How does a binder grip a surface where acids and lysines sit side by side? At this site on a bacterial phosphotransferase system EIIB component (type 2/3 domain), any charge that attracts one residue risks repelling its neighbor. The site spans helices, loops and a strand, with a few hydrophobic side chains among the charges.

Target sequence: MKNKINILFVCGYGVGSSAISETVVKKALNACSISSELKHTSVGEMSQFKDWSDIICISKKLAEGVDLKSYSDKDVLEIVNIMDGKTIAKDIEKIVLEKYPDAKS

Starting binder, a nanobody: QVQLQESGGGLVQAGGSLRLSCAASGSRPRRYQQDWDRQAPGKQRELVATIKEDGSVNYADSVKGRFTISRDNAKNTVYLQMNSLKPEDTAVYYCNAERRLGPRIRLWYWGQGTQVTVSS

Folding the sequences together gives this model.
């Protein structure tokens, strides 16, 4: 069982937005006692992180341009508001409790 | 947690038939979207058949007319009936299931696979 989850954020809009949401989400995950590592990527580069990732976080709009079946061995979280780190972290906690309970201490 | 276990693989002569089973355990009975995928040595994993929550089915062109996916909800089991098997159907066959946790979360569960070998 994994005791640290690898979370990949996929964005199409500049590094700054991804970095900000990553910081906010990391803070919220730490408050939930969830051990994680976060990375961000573009749609064009996401395949290089396939083996590393456990959870893929991607907006509905970007997901429409991705063949998600090729990532079906990963859990997927749809991001509604990339700046809402609390909601994103709560959704990640649901995934952790279901599939990665050792990552929560 | 949902756990998937494939069975029914084996060695079969070309033209023969096999029936694969994918038993789900670890959660209450529920209809999921479930797929059969396969991976031959040195090839990428490919989708073979899908059965959706509403019971609709789709097949890869390479297996249409020969393979049939079905579901027995009382047994929590999905089947793949494979007829008219060809050597190119040789692969490890995986079942998988998509479970949704609310509107934003898609979880995927995979079995460990079952080997199908079709000799000429």
């Amino acid at each position: 069982m994994k005791n640290k989850i690898n979370i990949l954020f996929v964005c199409g809009y500049g590094v700054g937005s991804s970095a900000i949401s990553e910081t906010v989400v990391k803070k919220a995950l730490n408050a939930c006692s969830i051990s994680s590592e976060l990375k961000h990527t573009s749609v064009g580069e996401m395949s290089q992180f396939k083996d590393w990732s456990d959870i893929i976080c991607i907006s509905k709009k970007l997901a429409e341009g991705v063949d998600l079946k090729s990532y079906s061995d990963k859990d997927v979280l749809e991001i509604v508001n990339i700046m809402d780190g609390k909601t994103i972290a709560k959704d990640i906690e649901k995934i952790v409790l279901e599939k990665y309970p050792d990552a929560k201490s | 947690q949902v756990q998937l276990q494939e069975s029914g693989g084996g060695l079969v002569q070309a033209g023969g038939s096999l029936r694969l089973s994918c038993a789900a355990s670890g959660s209450r009975p529920r209809r999921y979207q479930q797929d059969w995928d396969r991976q031959a040595p040195g090839k990428q994993r490919e989708l073979v058949a899908t059965i959706k929550e509403d019971g609709s089915v789709n097949y890869a062109d390479s297996v249409k007319g020969r393979f049939t996916i079905s579901r027995d909800n009382a047994k929590n089991t999905v089947y793949l009936q494979m007829n008219s098997l060809k050597p190119e159907d040789t692969a490890v066959y995986y079942c998988n299931a998509e479970r949704r946790l609310g509107p934003r979360i898609r979880l995927w569960y995979w079995g460990q696979g079952t080997q199908v070998t079709v000799s000429s």

Numbering runs sequentially along each chain, without an antibody scheme. Every structure and outcome here is a computational prediction, untested by experiment.

At the start, the binder's CDR3 loop pairs with the target strand through backbone hydrogen bonds, R104 to E78 and R106 to V76. Binder residues I105 and L107 rest against the helix carrying target I95, while binder D35, D37 and N96 gather around target K69. Each trial makes substitutions in the binder and is compared with the incumbent, the best design so far.

## Trial 1: positions 104 and 109

Suppose someone swaps in R104->F/Y109->N. Is that an upgrade for binding? No, it is predicted to be a large downgrade.

In the incumbent, R104 forms a salt bridge with target D91 and lies against E78 and V80, while Y109 hydrogen-bonds to target E98 and leans on K99. Phenylalanine has no charge and asparagine has less reach than tyrosine, but the variant cannot be placed reliably, and neither substitution can be blamed alone.

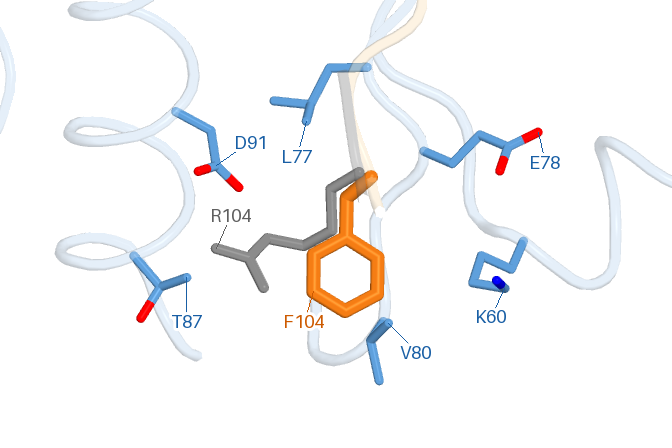
R104->F near target E78, V80 and D91, with the old side chain gray, the new one orange and target residues blue. Throughout, dashed lines are the polar contacts of just the one model drawn; the text goes by what most predictions agree on, which may be fewer bonds.

## Trial 2: position 101

True or false: the L101->I variant and the incumbent bind about equally? True, according to the prediction.

L101, in CDR3, rests against target K94. Isoleucine branches closer to the backbone and only grazes that lysine. Since loosening the contact costs nothing evident, it probably contributes little.

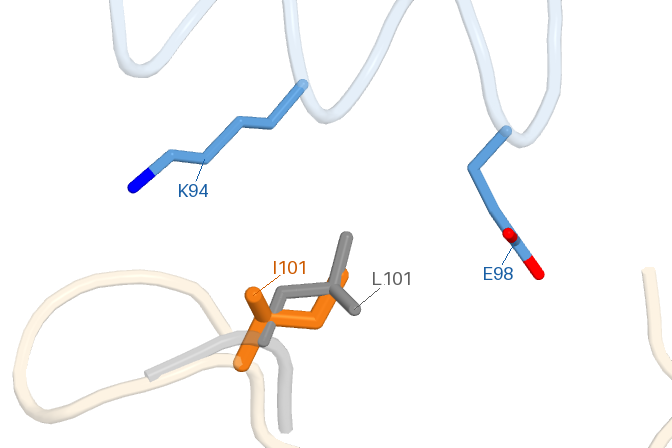
L101->I beside target K94 and E98.

## Trial 3: position 101

Does L101->F bring about stronger binding? No, predicted binding matches the incumbent's.

Phenylalanine lies against target K94 much as leucine does. A lysine's carbon chain can accommodate either, and the larger ring finds no additional partner. The starting design remains the incumbent.

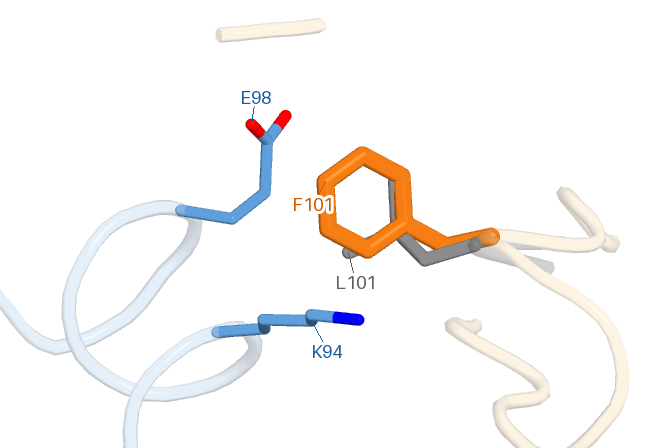
L101->F beside target K94 and E98.

## Trial 4: positions 35 and 107

Does D35->F/L107->P hurt binding? Yes, it is predicted to hurt badly.

D35, in CDR1, forms a salt bridge with target K69, and L107 nestles among target D75, I95, E98 and K99. The variant has no dependable modelled position. Phenylalanine removes a charge partner, and proline constrains the backbone next to the paired strand, so either could be responsible.

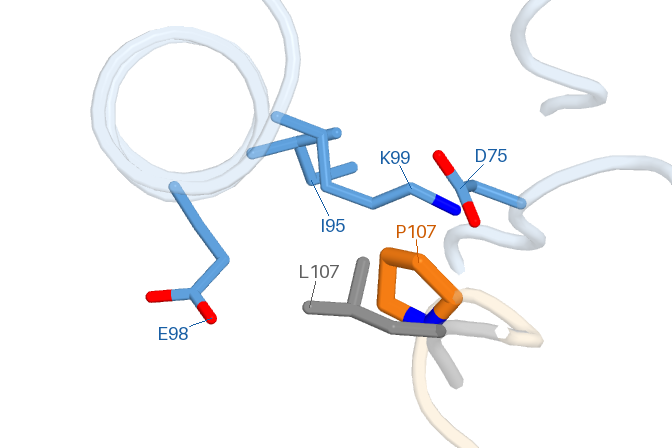
L107->P, laid onto the earlier design's pose, near target D75, I95, E98 and K99.

## Trial 5: position 32

Is Y32->V a gain or a loss for binding? Seemingly neither; the prediction is a wash.

Neither tyrosine nor valine at this CDR1 position makes lasting contact with the target, which likely explains the indifference. Elsewhere, binder L101 picks up a contact with target E98, to no evident benefit.

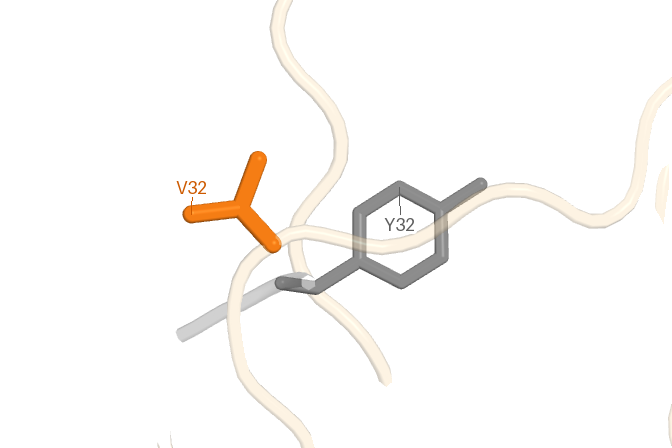
Y32->V, with no target residue close enough to be drawn.

## Trial 6: position 106

Does R106->M give the target a stronger partner than the incumbent? No, a weaker one is predicted.

Both residues make the backbone hydrogen bond to target V76, and methionine adds side-chain contact with that valine. The contacts therefore do not explain the loss. Arginine's charge may help at longer range, but that is conjecture.

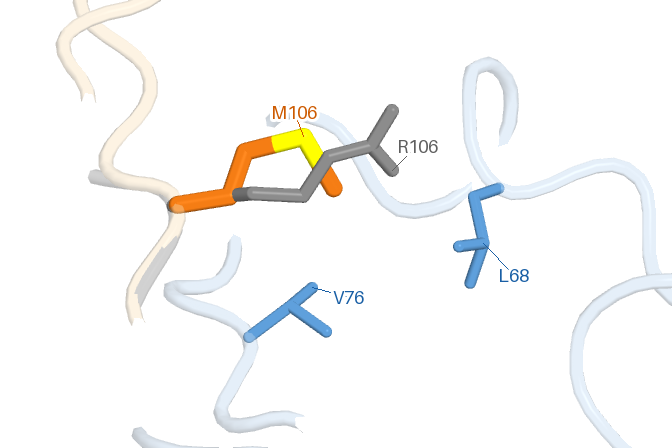
R106->M near target L68 and V76.

## Trial 7: positions 96 and 104

Would swapping in N96->Y/R104->K be an upgrade? No, it is a predicted downgrade.

N96, in CDR3, hydrogen-bonds to target K69, and R104 pairs with target D91. Lysine keeps the positive charge, while tyrosine brings a bulky ring to the group surrounding K69. Crowding there is plausible, but the variant's placement is uncertain and the two effects cannot be separated.

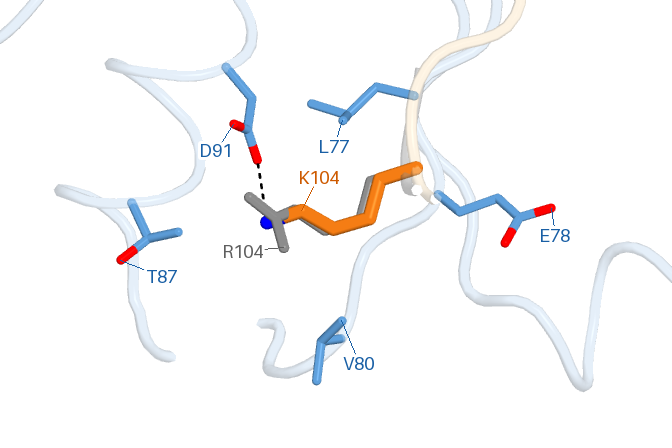
R104->K near target E78, V80 and D91.

## Trial 8: position 105

The claim is that I105->L binds about as well as the incumbent. Is it true? Yes, the two are predicted to be about equal.

Isoleucine sits against target D91, K94 and I95. Leucine keeps D91 and K94 but trades I95 for L77, and binder L101 shifts from target K94 to E98. Exchanging one hydrophobic neighbor for another suggests that this spot accepts either aliphatic shape.

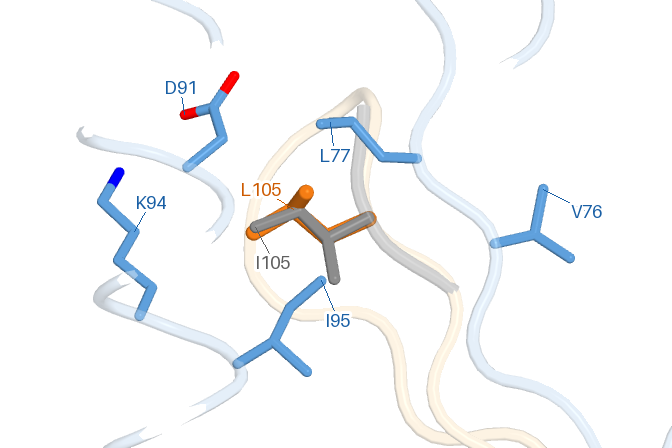
I105->L among target L77, D91, K94 and I95.

## Trial 9: position 33

Does stronger binding result from Q33->R? No, it is computed to stay level with the incumbent's.

This CDR1 position has no persistent target contact as glutamine or arginine, so the new charge goes unpaired. The hydrogen bond from binder N96 to target K69 disappears without evident cost, hinting that it is dispensable while D35 and D37 remain.

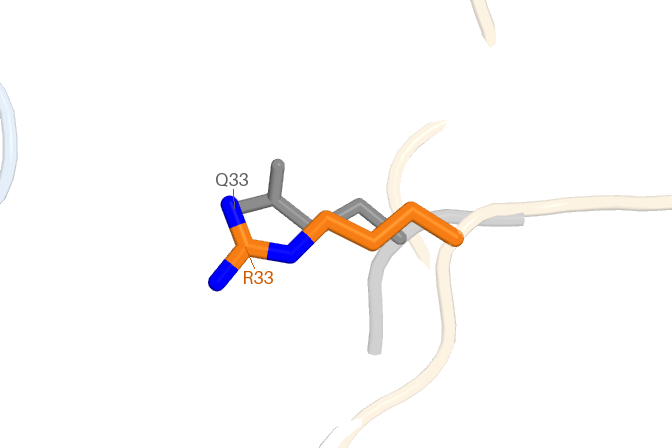
Q33->R, with no target residue near enough to be drawn.

## Trial 10: position 104

Does R104->S hurt binding? No, predicted binding is essentially unchanged.

Serine gives up the salt bridge to target D91 and the side-chain contacts with E78 and V80, but keeps the backbone bond to E78. It also removes a positive charge near target K94. Meanwhile, the backbone of binder P103 gains a hydrogen bond to target K60, and L101 leaves K94. Either these changes balance, or the backbone pairing matters more than the arginine.

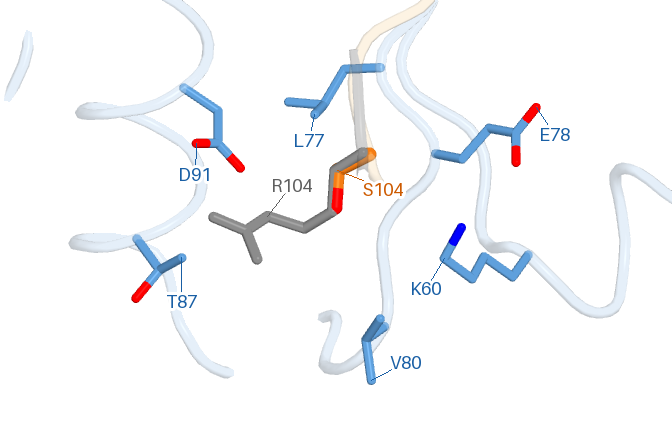
R104->S near target K60, E78, V80 and D91.

## Trial 11: position 109

Is Y109->G a gain or a loss? Seemingly a loss, and a large one in the prediction.

Glycine removes the CDR3 side chain that hydrogen-bonds to target E98 and rests on K99, and the binder no longer settles into a trustworthy pose. This single substitution shows that the incumbent depends on Y109, whether for those contacts or for holding the loop in shape.

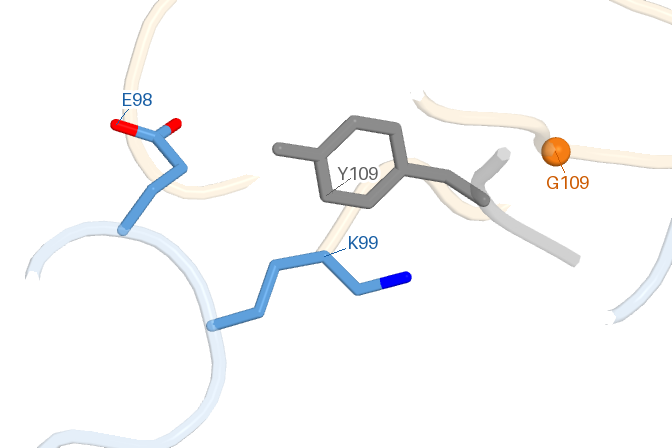
Y109->G beside target E98 and K99.

## Trial 12: positions 35 and 105

Does the target find a stronger partner in D35->E/I105->Y? No, it is predicted to find a far weaker one.

Glutamate keeps the charge that pairs D35 with target K69 but lengthens the side chain. Tyrosine puts a large ring where I105 fits against target D91, K94 and I95. Either might spoil the fit, and with no reliable pose the cause stays open.

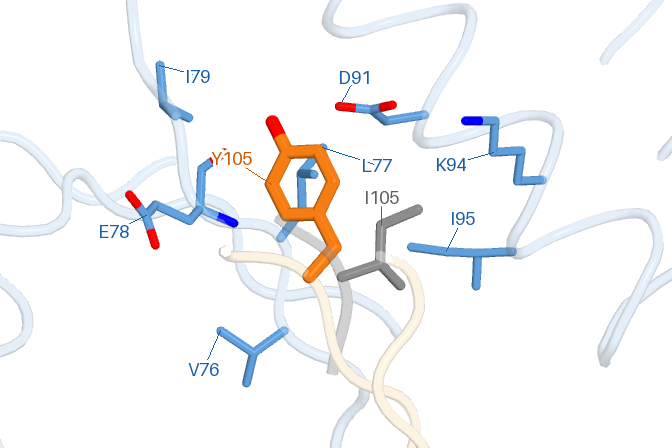
I105->Y, laid onto the earlier design's pose, among target L77, D91, K94 and I95.

## Trial 13: position 109

Suppose Y109->V is swapped in. Is that an upgrade? No, the prediction is a downgrade.

Valine offers some hydrophobic surface but lacks the length and hydroxyl that tyrosine brings to target E98 and K99. The pose is again uncertain. Taken with glycine, this suggests that small side chains cannot stand in for tyrosine in this incumbent.

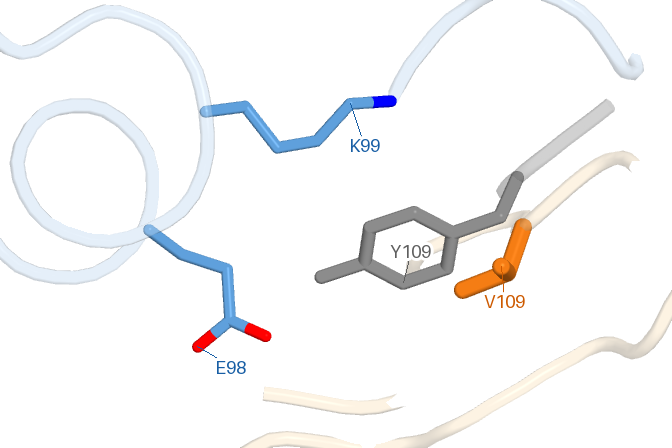
Y109->V beside target E98 and K99.

## Trial 14: positions 35 and 105

True or false: D35->R/I105->E binds about as well as the incumbent? False; it is predicted to bind worse.

Arginine replaces the acid paired with target K69 by a like charge. Glutamate puts an acid where isoleucine meets target D91 and I95, although K94 is also close. Both could be unfavorable, but the model gives no firm placement and neither is tested alone.

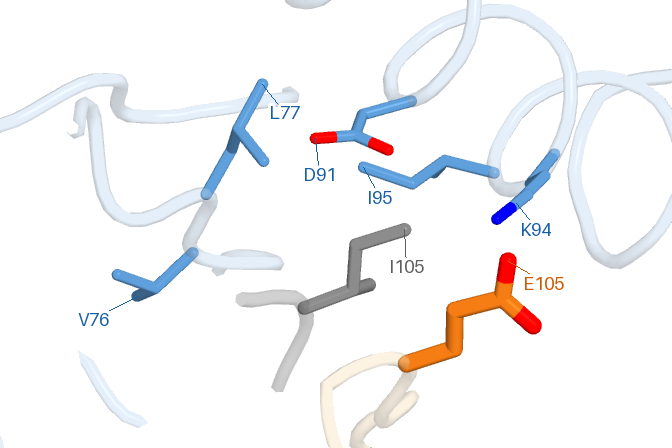
I105->E, laid onto the earlier design's pose, near target D91, K94 and I95.

## Trial 15: position 104

Does R104->D bring about stronger binding? No, predicted binding weakens.

The variant has no well-defined pose. Serine has already shown that the salt bridge to target D91 can go, so the likelier problem is the new negative charge, placed where arginine lies beside the target acids E78 and D91.

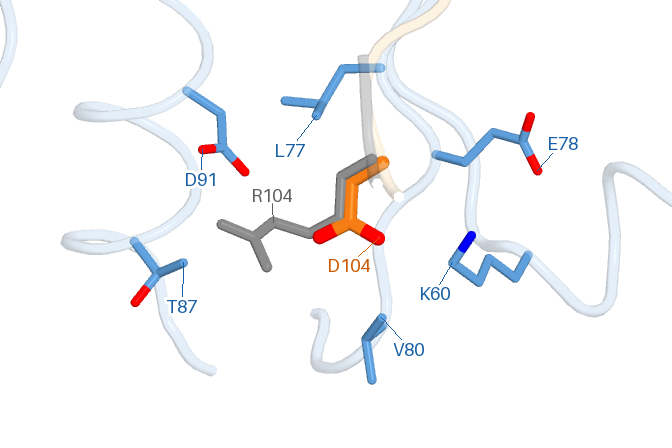
R104->D near target E78, V80 and D91.

## Trial 16: position 104

Does R104->N hurt binding? No, it leaves predicted binding about where it was.

Asparagine loses arginine's bridge to target D91 and its contact with V80, but keeps the backbone bond to E78. It hydrogen-bonds to target K60, as does the backbone of binder P103. Because asparagine is nearly aspartate's shape without the charge, this supports repulsion as the reason aspartate fares worse.

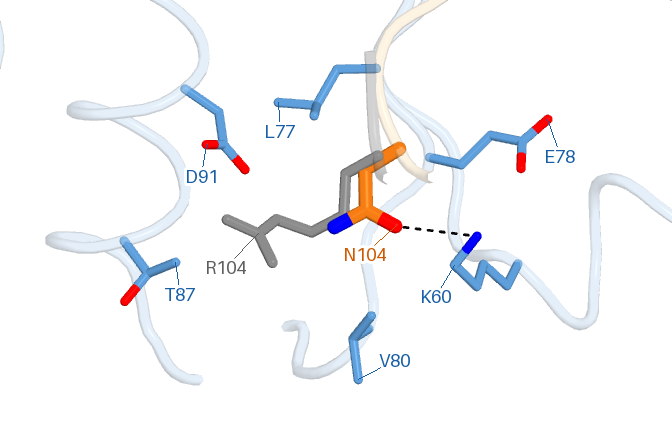
R104->N near target K60, E78 and D91.

## Trial 17: position 107

Is L107->Y a gain or a loss? Seemingly a gain, and a large one in the prediction.

Leucine touches target D75, I95, E98 and K99. Tyrosine keeps D75 but turns to D73 and K74, a polar stretch that may suit a hydroxyl-bearing ring.

The surrounding interface shifts too. Binder W108 moves onto target L68, giving up its contact with S72 and its backbone bonds to D75 and K99. Binder I105 reaches target D75, and framework R45 gains a salt bridge to target D67. The benefit may come from this wider rearrangement as much as from the ring itself. L107->Y is carried forward as the new incumbent.

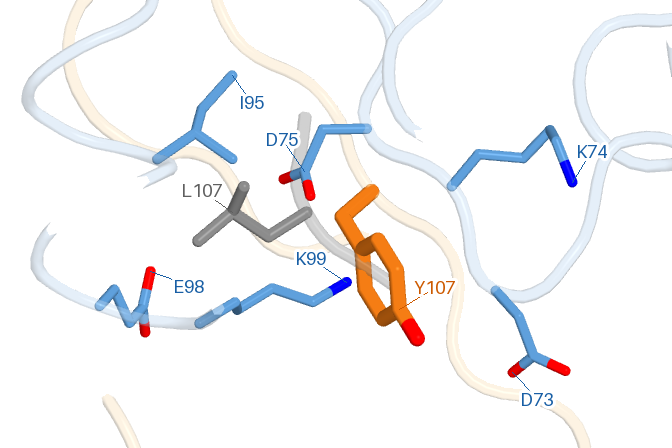
L107->Y near target D73, K74, D75, I95, E98 and K99.

## Trial 18: positions 107 and 108

Does Y107->R/W108->Y give the target a stronger partner than the new incumbent? Yes, a stronger one is predicted.

In place of tyrosine's contacts with target D73, K74 and D75, R107 forms salt bridges with D75 and E98, despite the like charge of nearby K99. Y108 keeps tryptophan's contacts with target L68 and K69 and exchanges V76 for S72. Binder N96 now also presses against target K69, while L101 loosens from K94 and I105 leaves D75.

An arginine between acids is an appealing explanation, but the credit belongs to the pair. Both substitutions are carried forward.

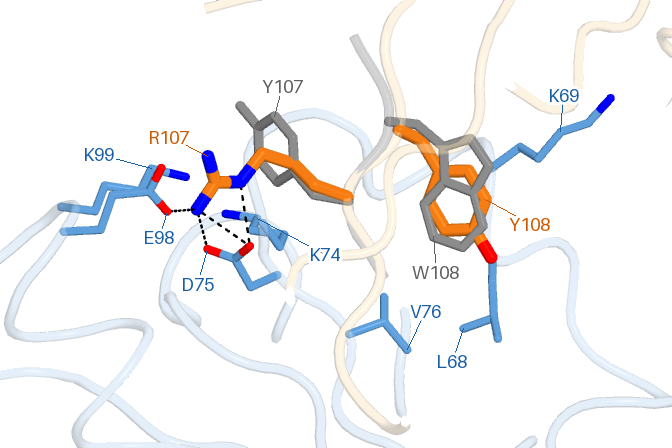
Y107->R/W108->Y near target L68, K69, D75, E98 and K99.

## Trial 19: position 101

Would swapping L101->F into this incumbent be an upgrade? No, the prediction is more of a wash.

L101 now only brushes target D75, K94 and E98, and phenylalanine keeps no lasting contact. Binder R107 gains close contact with target D75, while R99 loses its salt bridge to E98. Position 101 again looks peripheral, and leucine stays.

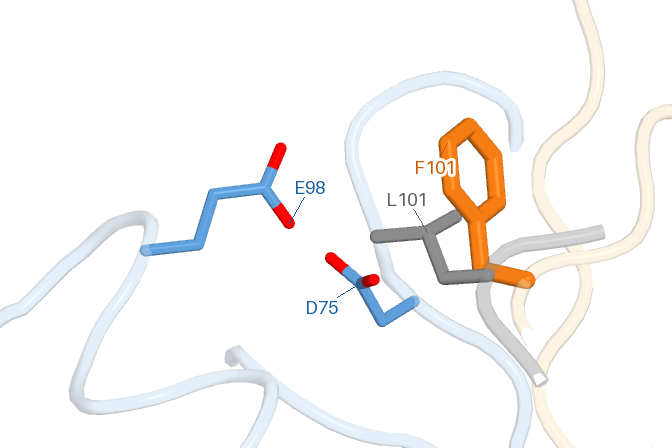
L101->F near target D75 and E98.

## What does this target want from a binder?

The best design is that of trial 18, which differs from the start by L107->R/W108->Y. It is predicted to bind far better than the start, with moderate confidence in the modelled interface.

Final sequence: QVQLQESGGGLVQAGGSLRLSCAASGSRPRRYQQDWDRQAPGKQRELVATIKEDGSVNYADSVKGRFTISRDNAKNTVYLQMNSLKPEDTAVYYCNAERRLGPRIRRYYWGQGTQVTVSS

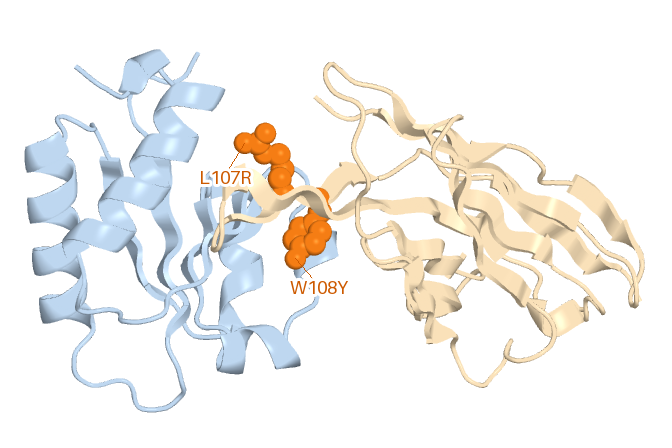
The whole final complex, with the target pale blue, the binder pale orange and the side chains that differ from the start as orange spheres.

The predictions favor a CDR3 that pairs its backbone with target V76 and E78 and places a medium-sized aliphatic residue, isoleucine or leucine, at binder position 105. The improvements center on position 107: first tyrosine, then arginine between target D75 and E98, accompanied by Y108 against target L68, K69 and S72.

The best model also surrounds target K69 with binder D35, D37, N96 and W110, and pairs binder R45 with target D67 and R99 with E98. None of these binder residues is substituted alone, so their individual worth is unknown.

Binder position 104 accepts arginine, serine or asparagine, and positions 32, 33 and 101 are indifferent to the substitutions tried. The predictions argue against aspartate at 104, methionine for R106, and shrinking Y109, although Y109 is tested only in the starting design and has no steady target contact in the final one. Every pair of substitutions that alters D35 also fares worse, so keeping that acid beside target K69 is the cautious choice.